Biochemist: The target is protein FAM136A from Mamiellaceae, with this sequence: MSGVQLKAVQDLQAQLTKVMEELDHKVFRPQQKAAFQCSIKCTDLRGPQEEMHACLAKCGEPIQRHEAAVMGELQEFQHRVQRCVQQCQDKQATTQDQGKFDKCVSECAVFYQKELASLKPQLMKKR

The starting minibinder is: NIYLVYIKFQLFLAIIEIKTDDKSGKEGAKSFKEKLERMEEETDDEEEPDQIKQALRAFEEILSR

Co-folded model of the target and the binder:
């Protein structure tokens, strides 16, 4: 098996790692900071305790929504990659050709690198 | 937890890499497993340790075959 075919899978793996690092740095940490700042203001309320607790719950909603959306999109992306590889597995079961399997998987990895690049702006988008 | 989704995806890719090139795939899987072990040692979150432990057992299984 050539190193070119393994490299395609490794490149997809590295790209995923980089996307996760950018989400952490550019999206989730700033959102968490904003949620803490929002919560601090809630302690200035002069109404009943229930008013402050409702305020605190609201401060966390934006990051919770963004996390849920990103999680759903990444899970769907993973399912699509899995389906592509499963088709390669199914073909190997009938042909028993390891070289064709490796090439098929490499083609999945190359295709989904492009799909991940297209998905990244959607993952980063403010909610 | 988004990080757990990422870890599961990494496990999936490691399995593929091992099927493609057993030696190189296992080297990468071992490296990632060691990163997870360091993270588990640094966390107090009871829920995350259990799910991370499941991932660690899966990595150990594929490395031991």
């Amino acid at each position: 098996m050539s190193g070119v075919q393994l490299k395609a899978v490794q490149d997809l793996q590295a790209q995923l790692t980089k996307v996760m690092e950018e989400l952490d740095h550019k999206v989730f940490r700033p959102q968490q900071k904003a949620a803490f700042q929002c919560s601090i203001k809630c302690t200035d309320l002069r109404g009943p305790q229930e008013e402050m607790h409702a305020c605190l719950a609201k401060c966390g909603e934006p990051i919770q929504r963004h996390e849920a959306a990103v999680m759903g999109e990444l899970q769907e992306f993973q399912h699509r990659v899995q389906r592509c590889v499963q088709q390669c597995q199914d073909k190997q079961a009938t042909t028993q050709d390891q070289g064709k399997f490796d090439k098929c998987v490499s083609e999945c990895a190359v295709f989904y690198q492009k799909e991940l690049a297209s998905l990244k702006p959607q993952l980063m988008k403010k909610r | 937890n988004i990080y757990l989704v990422y870890i599961k995806f990494q496990l999936f890719l490691a399995i593929i890499e091992i099927k493609t090139d057993d030696k190189s795939g296992k080297e990468g899987a071992k490296s990632f497993k060691e990163k997870l072990e360091r993270m588990e040692e640094e966390t107090d979150d009871e829920e995350e340790p259990d799910q991370i432990k499941q991932a660690l057992r899966a990595f150990e299984e594929i490395l031991s075959r």

Structural biologist: Every structure and outcome here reflects a computed picture of the interface, and none is a laboratory measurement.

Biochemist: What does V5T+K19L do to the starting binder?

Structural biologist: Predicted binding is far weaker, so the starting design remains the current lead. In the binder's first helix, V5 rests against target M71 and Q75, while K19 touches target F101 and makes a backbone hydrogen bond to Q98. Threonine adds polarity and leucine removes a charge, but the mutant cannot be placed reliably, and either swap could be responsible.

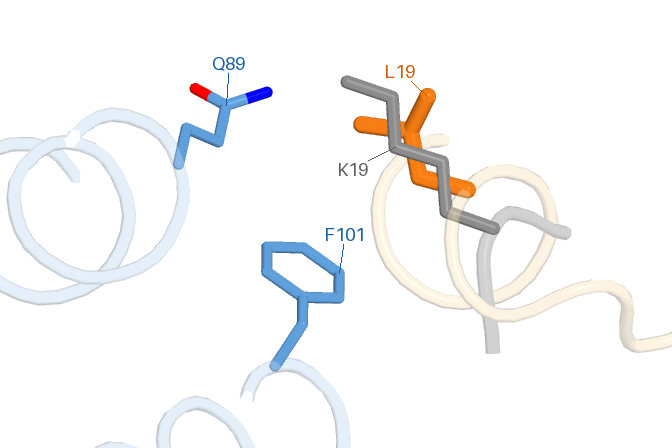
Binder swap K19L is shown with the old side chain in gray, the new one in orange, and target Q89 and F101 in blue. Dashes in these pictures mark polar contacts in a single prediction; the text counts only contacts that most of the models share.

Biochemist: How about I2V+D21S?

Structural biologist: This mutant is predicted to bind much more weakly. Binder I2 sits in a largely hydrophobic patch of target M20, F28, E67, V70 and M71, and the shorter valine no longer reaches F28. In the binder's loop, serine loses D21's contact with target L6, as does neighboring T20. Gains around mid-helix apparently fail to offset the losses at both ends.

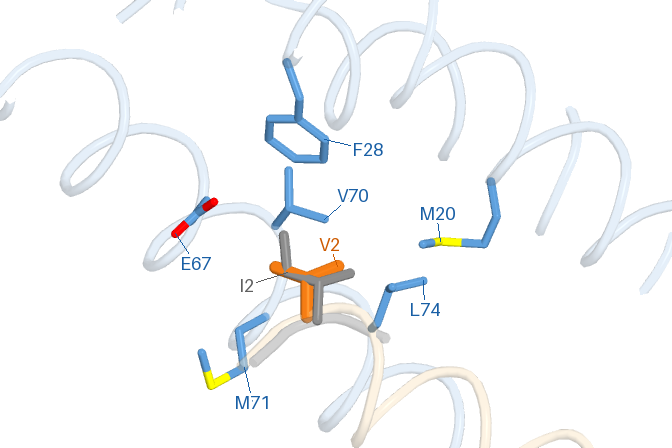
Binder swap I2V appears among target M20, F28, E67, V70 and M71.

Biochemist: What happens with K19L+T20Q?

Structural biologist: Modelled binding weakens sharply. These positions end the binder's first helix, where K19 meets target Q98 and F101, and T20 meets target L6. No dependable arrangement emerges for the mutant. Suspicion falls on the recurring K19L, though it is not isolated.

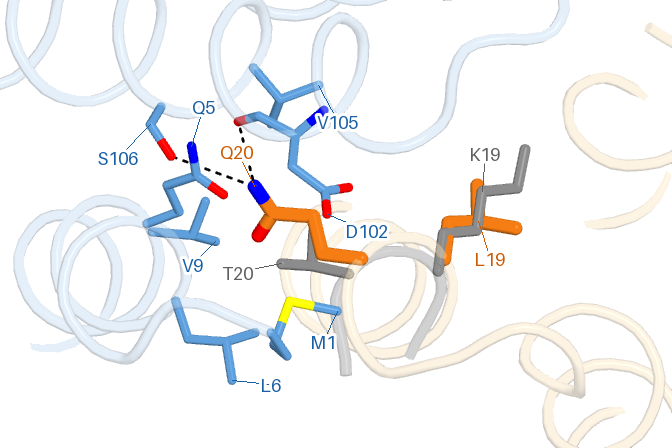
Binder swaps K19L+T20Q are drawn with target L6, V9, D102 and V105.

Biochemist: And I2N+D21N?

Structural biologist: The prediction is far weaker binding. Asparagine puts a polar amide where binder I2 nestles against target M20, F28 and V70, a plausible penalty. The other swap neutralizes the binder residue beside target L6. Without a trustworthy complex, their effects cannot be separated.

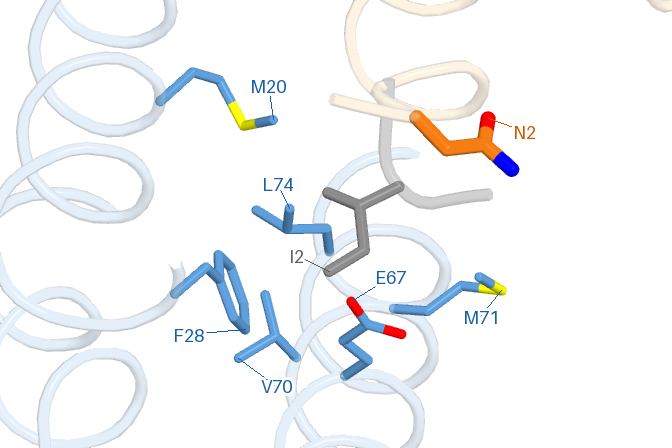
Binder swap I2N is overlaid on the earlier design's pose, near target M20, F28, V70 and M71.

Biochemist: What comes of Y6I+F9M?

Structural biologist: Much weaker binding is expected. Binder Y6 lies against target L16, T17 and M20 and hydrogen-bonds to T17, while binder F9 contacts target L16, F77, Q78 and V81. Both replacements are hydrophobic, but the rings and the hydroxyl are gone. The mutant's position is uncertain, so lost fit is only an inference.

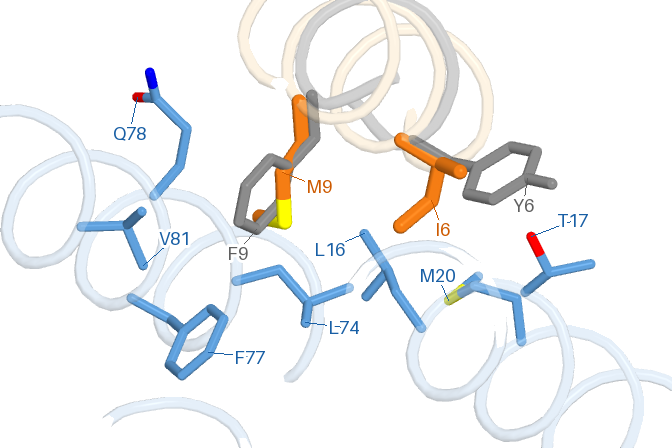
Binder swaps Y6I+F9M are shown with target L16, T17, M20, F77, Q78 and V81.

Biochemist: How does E17R+T20Q fare?

Structural biologist: Predicted binding is about the same, and neither swap is kept. Binder E17 touches target L6 and V9; arginine keeps V9, trades L6 for target Q10, and hydrogen-bonds to target Q13. Binder Q20 preserves threonine's contact with target L6. Tolerating a charge reversal suggests that position 17 need not be negative.

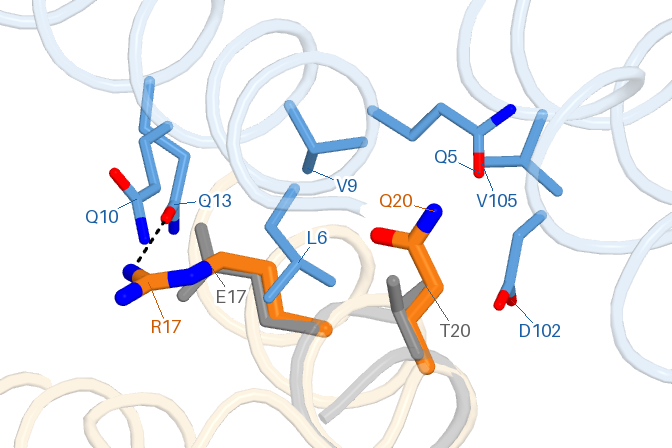
Binder swaps E17R+T20Q appear beside target L6, V9, Q10 and Q13.

Biochemist: What about N1L+E17D?

Structural biologist: Binding comes out far weaker in the prediction. Binder N1 only grazes target M71, whereas E17 leans on target L6 and V9. Aspartate keeps the charge but may be too short to pack as glutamate or arginine does. No reliable structure backs that idea, and N1L could also contribute.

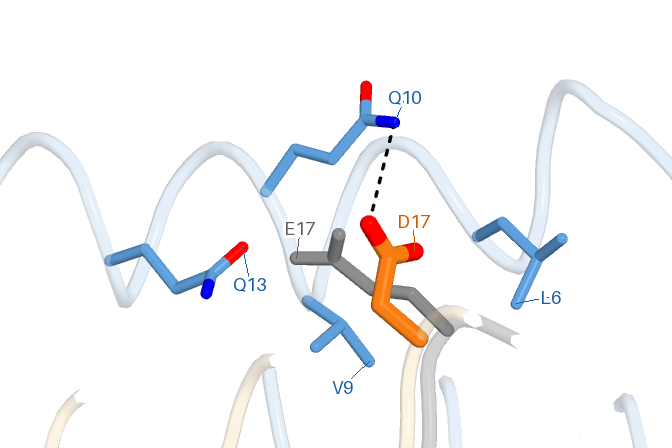
Binder swap E17D is drawn near target L6, V9, Q10 and Q13.

Biochemist: And Y6V+F12M?

Structural biologist: Computed binding is much weaker. Valine cannot reproduce binder Y6's hydrogen bond to target T17, and flexible methionine replaces the flat F12 ring lying on target Q82 and V85. Either loss could matter, and the new contacts are unresolved.

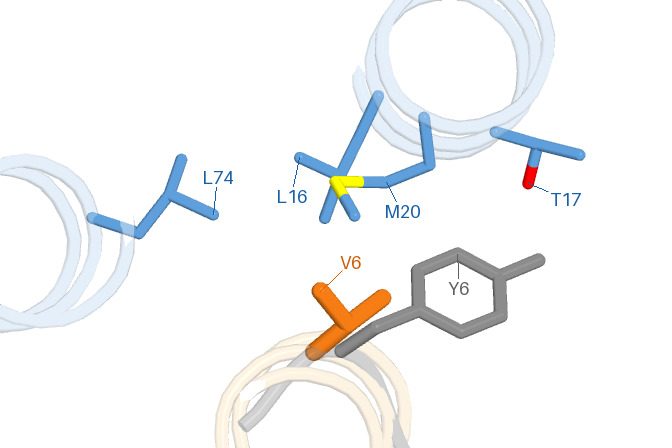
Binder swap Y6V is shown with target L16, T17 and M20.

Biochemist: What does F9Y+E17M give?

Structural biologist: It gives far weaker predicted binding. Tyrosine adds a hydroxyl to a binder ring surrounded by target L16, F77, Q78 and V81, and burying it unpaired could be costly. Methionine also changes the binder side chain facing target L6 and V9. The mutant has no clear placement to settle the cause.

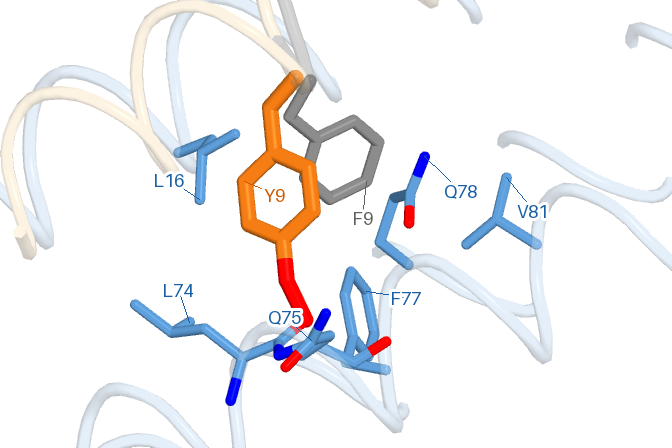
Binder swap F9Y appears among target L16, F77, Q78 and V81.

Biochemist: How about Y6V+K19R?

Structural biologist: The model points to much weaker binding. Arginine retains the binder's positive charge near target Q98 and F101, while valine removes the ring beside target L16, T17 and M20. The mutant cannot be positioned with confidence. Repeated setbacks on replacing Y6 suggest it matters, although another swap always comes along.

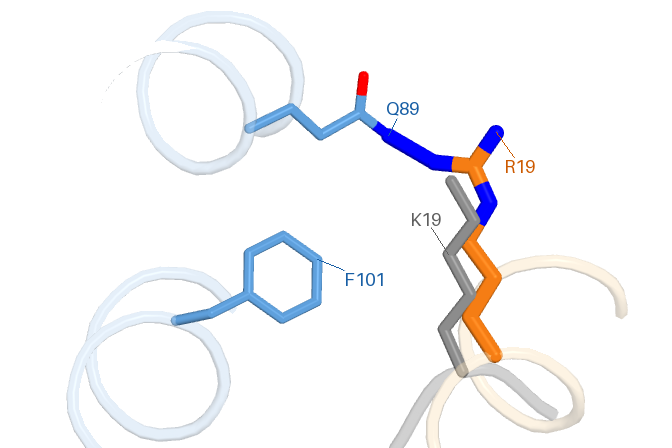
Binder swap K19R is drawn with target Q89 and F101.

Biochemist: What happens with I2L+F9T?

Structural biologist: Predicted binding hardly changes, so the current lead stays. Binder L2 covers the same patch as isoleucine, including target F28. Binder T9 keeps target L16 and Q78 but loses F77 and V81, while binder L13 picks up target V9 and L12. The ring at position 9 thus seems dispensable here, though leucine may be masking a cost.

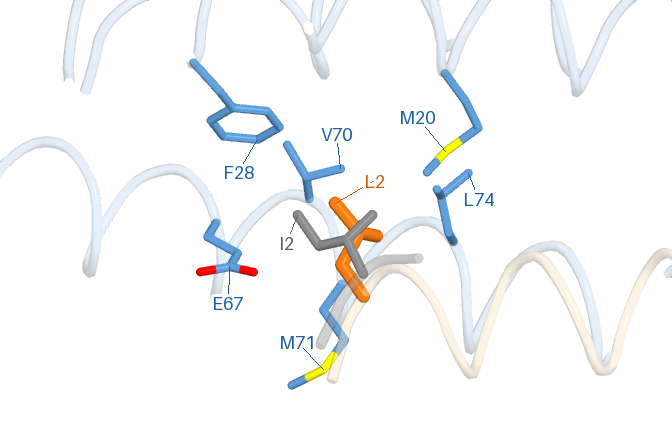
Binder swap I2L is shown among target M20, F28, E67, V70 and M71.

Biochemist: And N1D+Q10L?

Structural biologist: Expected binding becomes far weaker. Binder Q10 hydrogen-bonds to target Q13 and T17, which a leucine side chain cannot do. That seems a likelier cause than adding charge at the peripheral N1, but no credible complex is available to distinguish them.

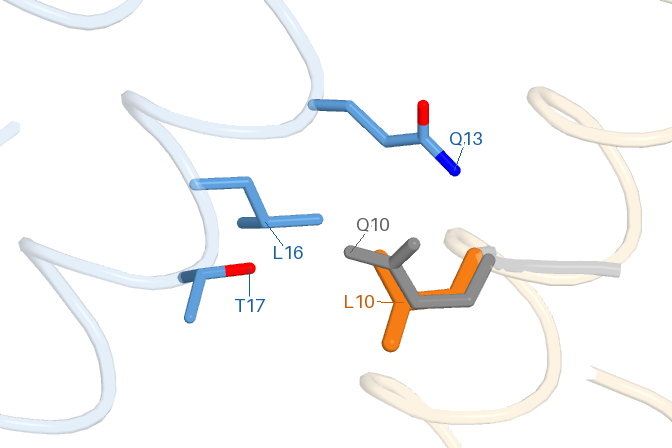
Binder swap Q10L appears beside target Q13, L16 and T17.

Biochemist: How does I16V+T20Q fare?

Structural biologist: Predicted binding is stronger, and this mutant becomes the current lead. Binder V16 keeps isoleucine's contact with target V9 but gives up V85, and Q20 still touches target L6. Binder Q10 gains a hydrogen bond to the backbone of target Q13, and binder L13 reaches target V9. A smaller side chain may let the helix settle differently, but neither swap earns the credit alone.

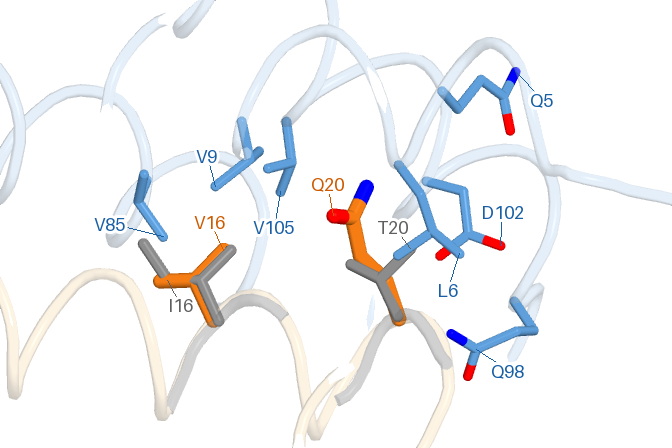
Binder swaps I16V+T20Q are drawn with target L6, V9, V85 and Q98.

Biochemist: On that background, what does F12R+D21F do?

Structural biologist: It makes modelled binding far weaker than the current lead's. Arginine brings charge to where binder F12 covers target Q82 and V85, and phenylalanine adds bulk to the binder loop near target L6. Either could be disruptive, but the mutant's geometry is too uncertain to say.

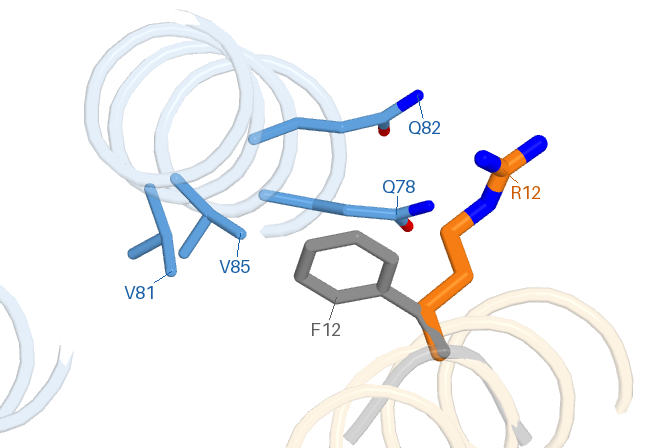
Binder swap F12R is shown near target Q78, V81, Q82 and V85.

Biochemist: What about I2L+L13A?

Structural biologist: Stronger binding is predicted, so both swaps join the current lead. Binder L2 retains isoleucine's partners. Alanine keeps target Q13 but drops L13's contacts with target V9 and L12. Meanwhile, binder F9 exchanges target F77 for L12, and binder F12 gains target V81, although binder Q10 loses hydrogen bonds to target T17 and the Q13 backbone. Alanine may make room for the rings to shift, but its contribution is not isolated.

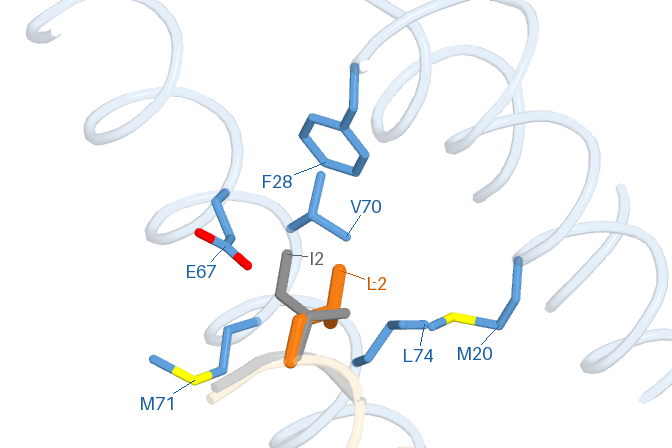
Binder swap I2L appears with target M20, F28, V70, M71 and L74.

Biochemist: And V5T+S24E?

Structural biologist: Computed binding is much weaker, and the current lead stands. Binder V5 fits against target M71, L74 and Q75, whereas S24, in the binder's second helix, has no lasting target contact. Threonine's hydroxyl probably suits that greasy surface poorly, consistent with the earlier V5T mutant. Still, the complex is unresolved, and S24E could affect the binder itself.

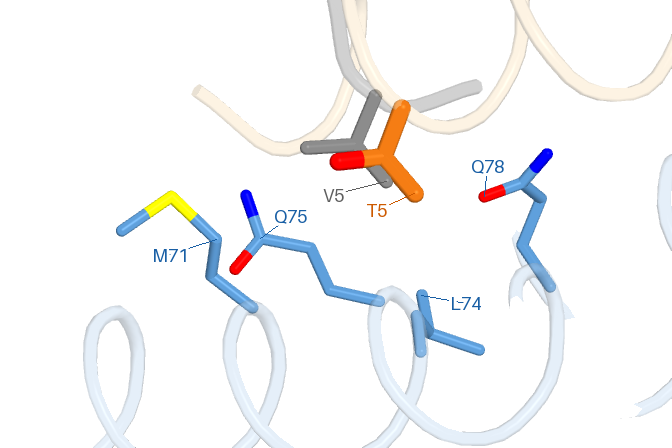
Binder swap V5T is drawn beside target M71, L74 and Q75.

Biochemist: Which design comes out best overall?

Structural biologist: The one carrying I2L+L13A+I16V+T20Q, with a confidently modelled interface and far stronger predicted binding than the start: NLYLVYIKFQLFAAIVEIKQDDKSGKEGAKSFKEKLERMEEETDDEEEPDQIKQALRAFEEILSR

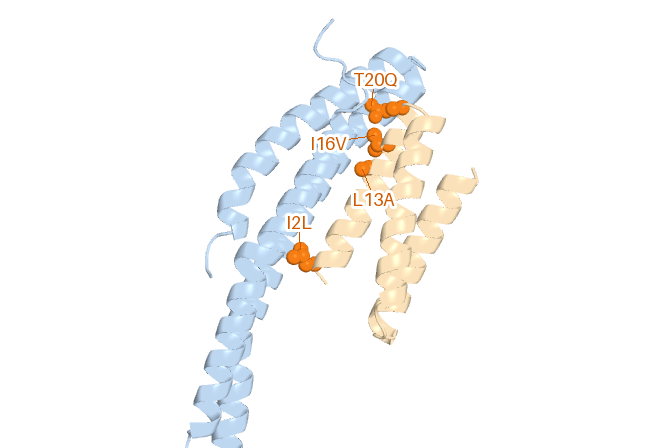
The final complex shows the target in pale blue and the binder in pale orange, with side chains changed from the start as orange spheres.

Biochemist: What does this target want from a binder?

Structural biologist: The predictions favor a helix with a largely hydrophobic face. Binder position 2 suits leucine or isoleucine, long enough to reach target F28, and position 5 suits valine against target M71 and L74. Tyrosine at 6 combines packing with a hydrogen bond to target T17. Phenylalanines at 9 and 12 cover target L12, L16, V81 and V85, though threonine at 9 is tolerated alongside I2L.

Among polar residues, they favor binder Q10 bonding to target Q13, binder K19 bonding to target Q89 and Q98, and glutamate or arginine at 17 beside target V9. Smaller side chains at binder positions 13 and 16 do well with their partner swaps, even though V16, like Q20, has no steady contact in the final model.

The predictions argue against polar residues at binder positions 2 and 5, valine at 2, tyrosine at 9, aspartate at 17, and replacing Y6, Q10, F12 or K19. Because every swap comes paired, each of these warnings remains an inference.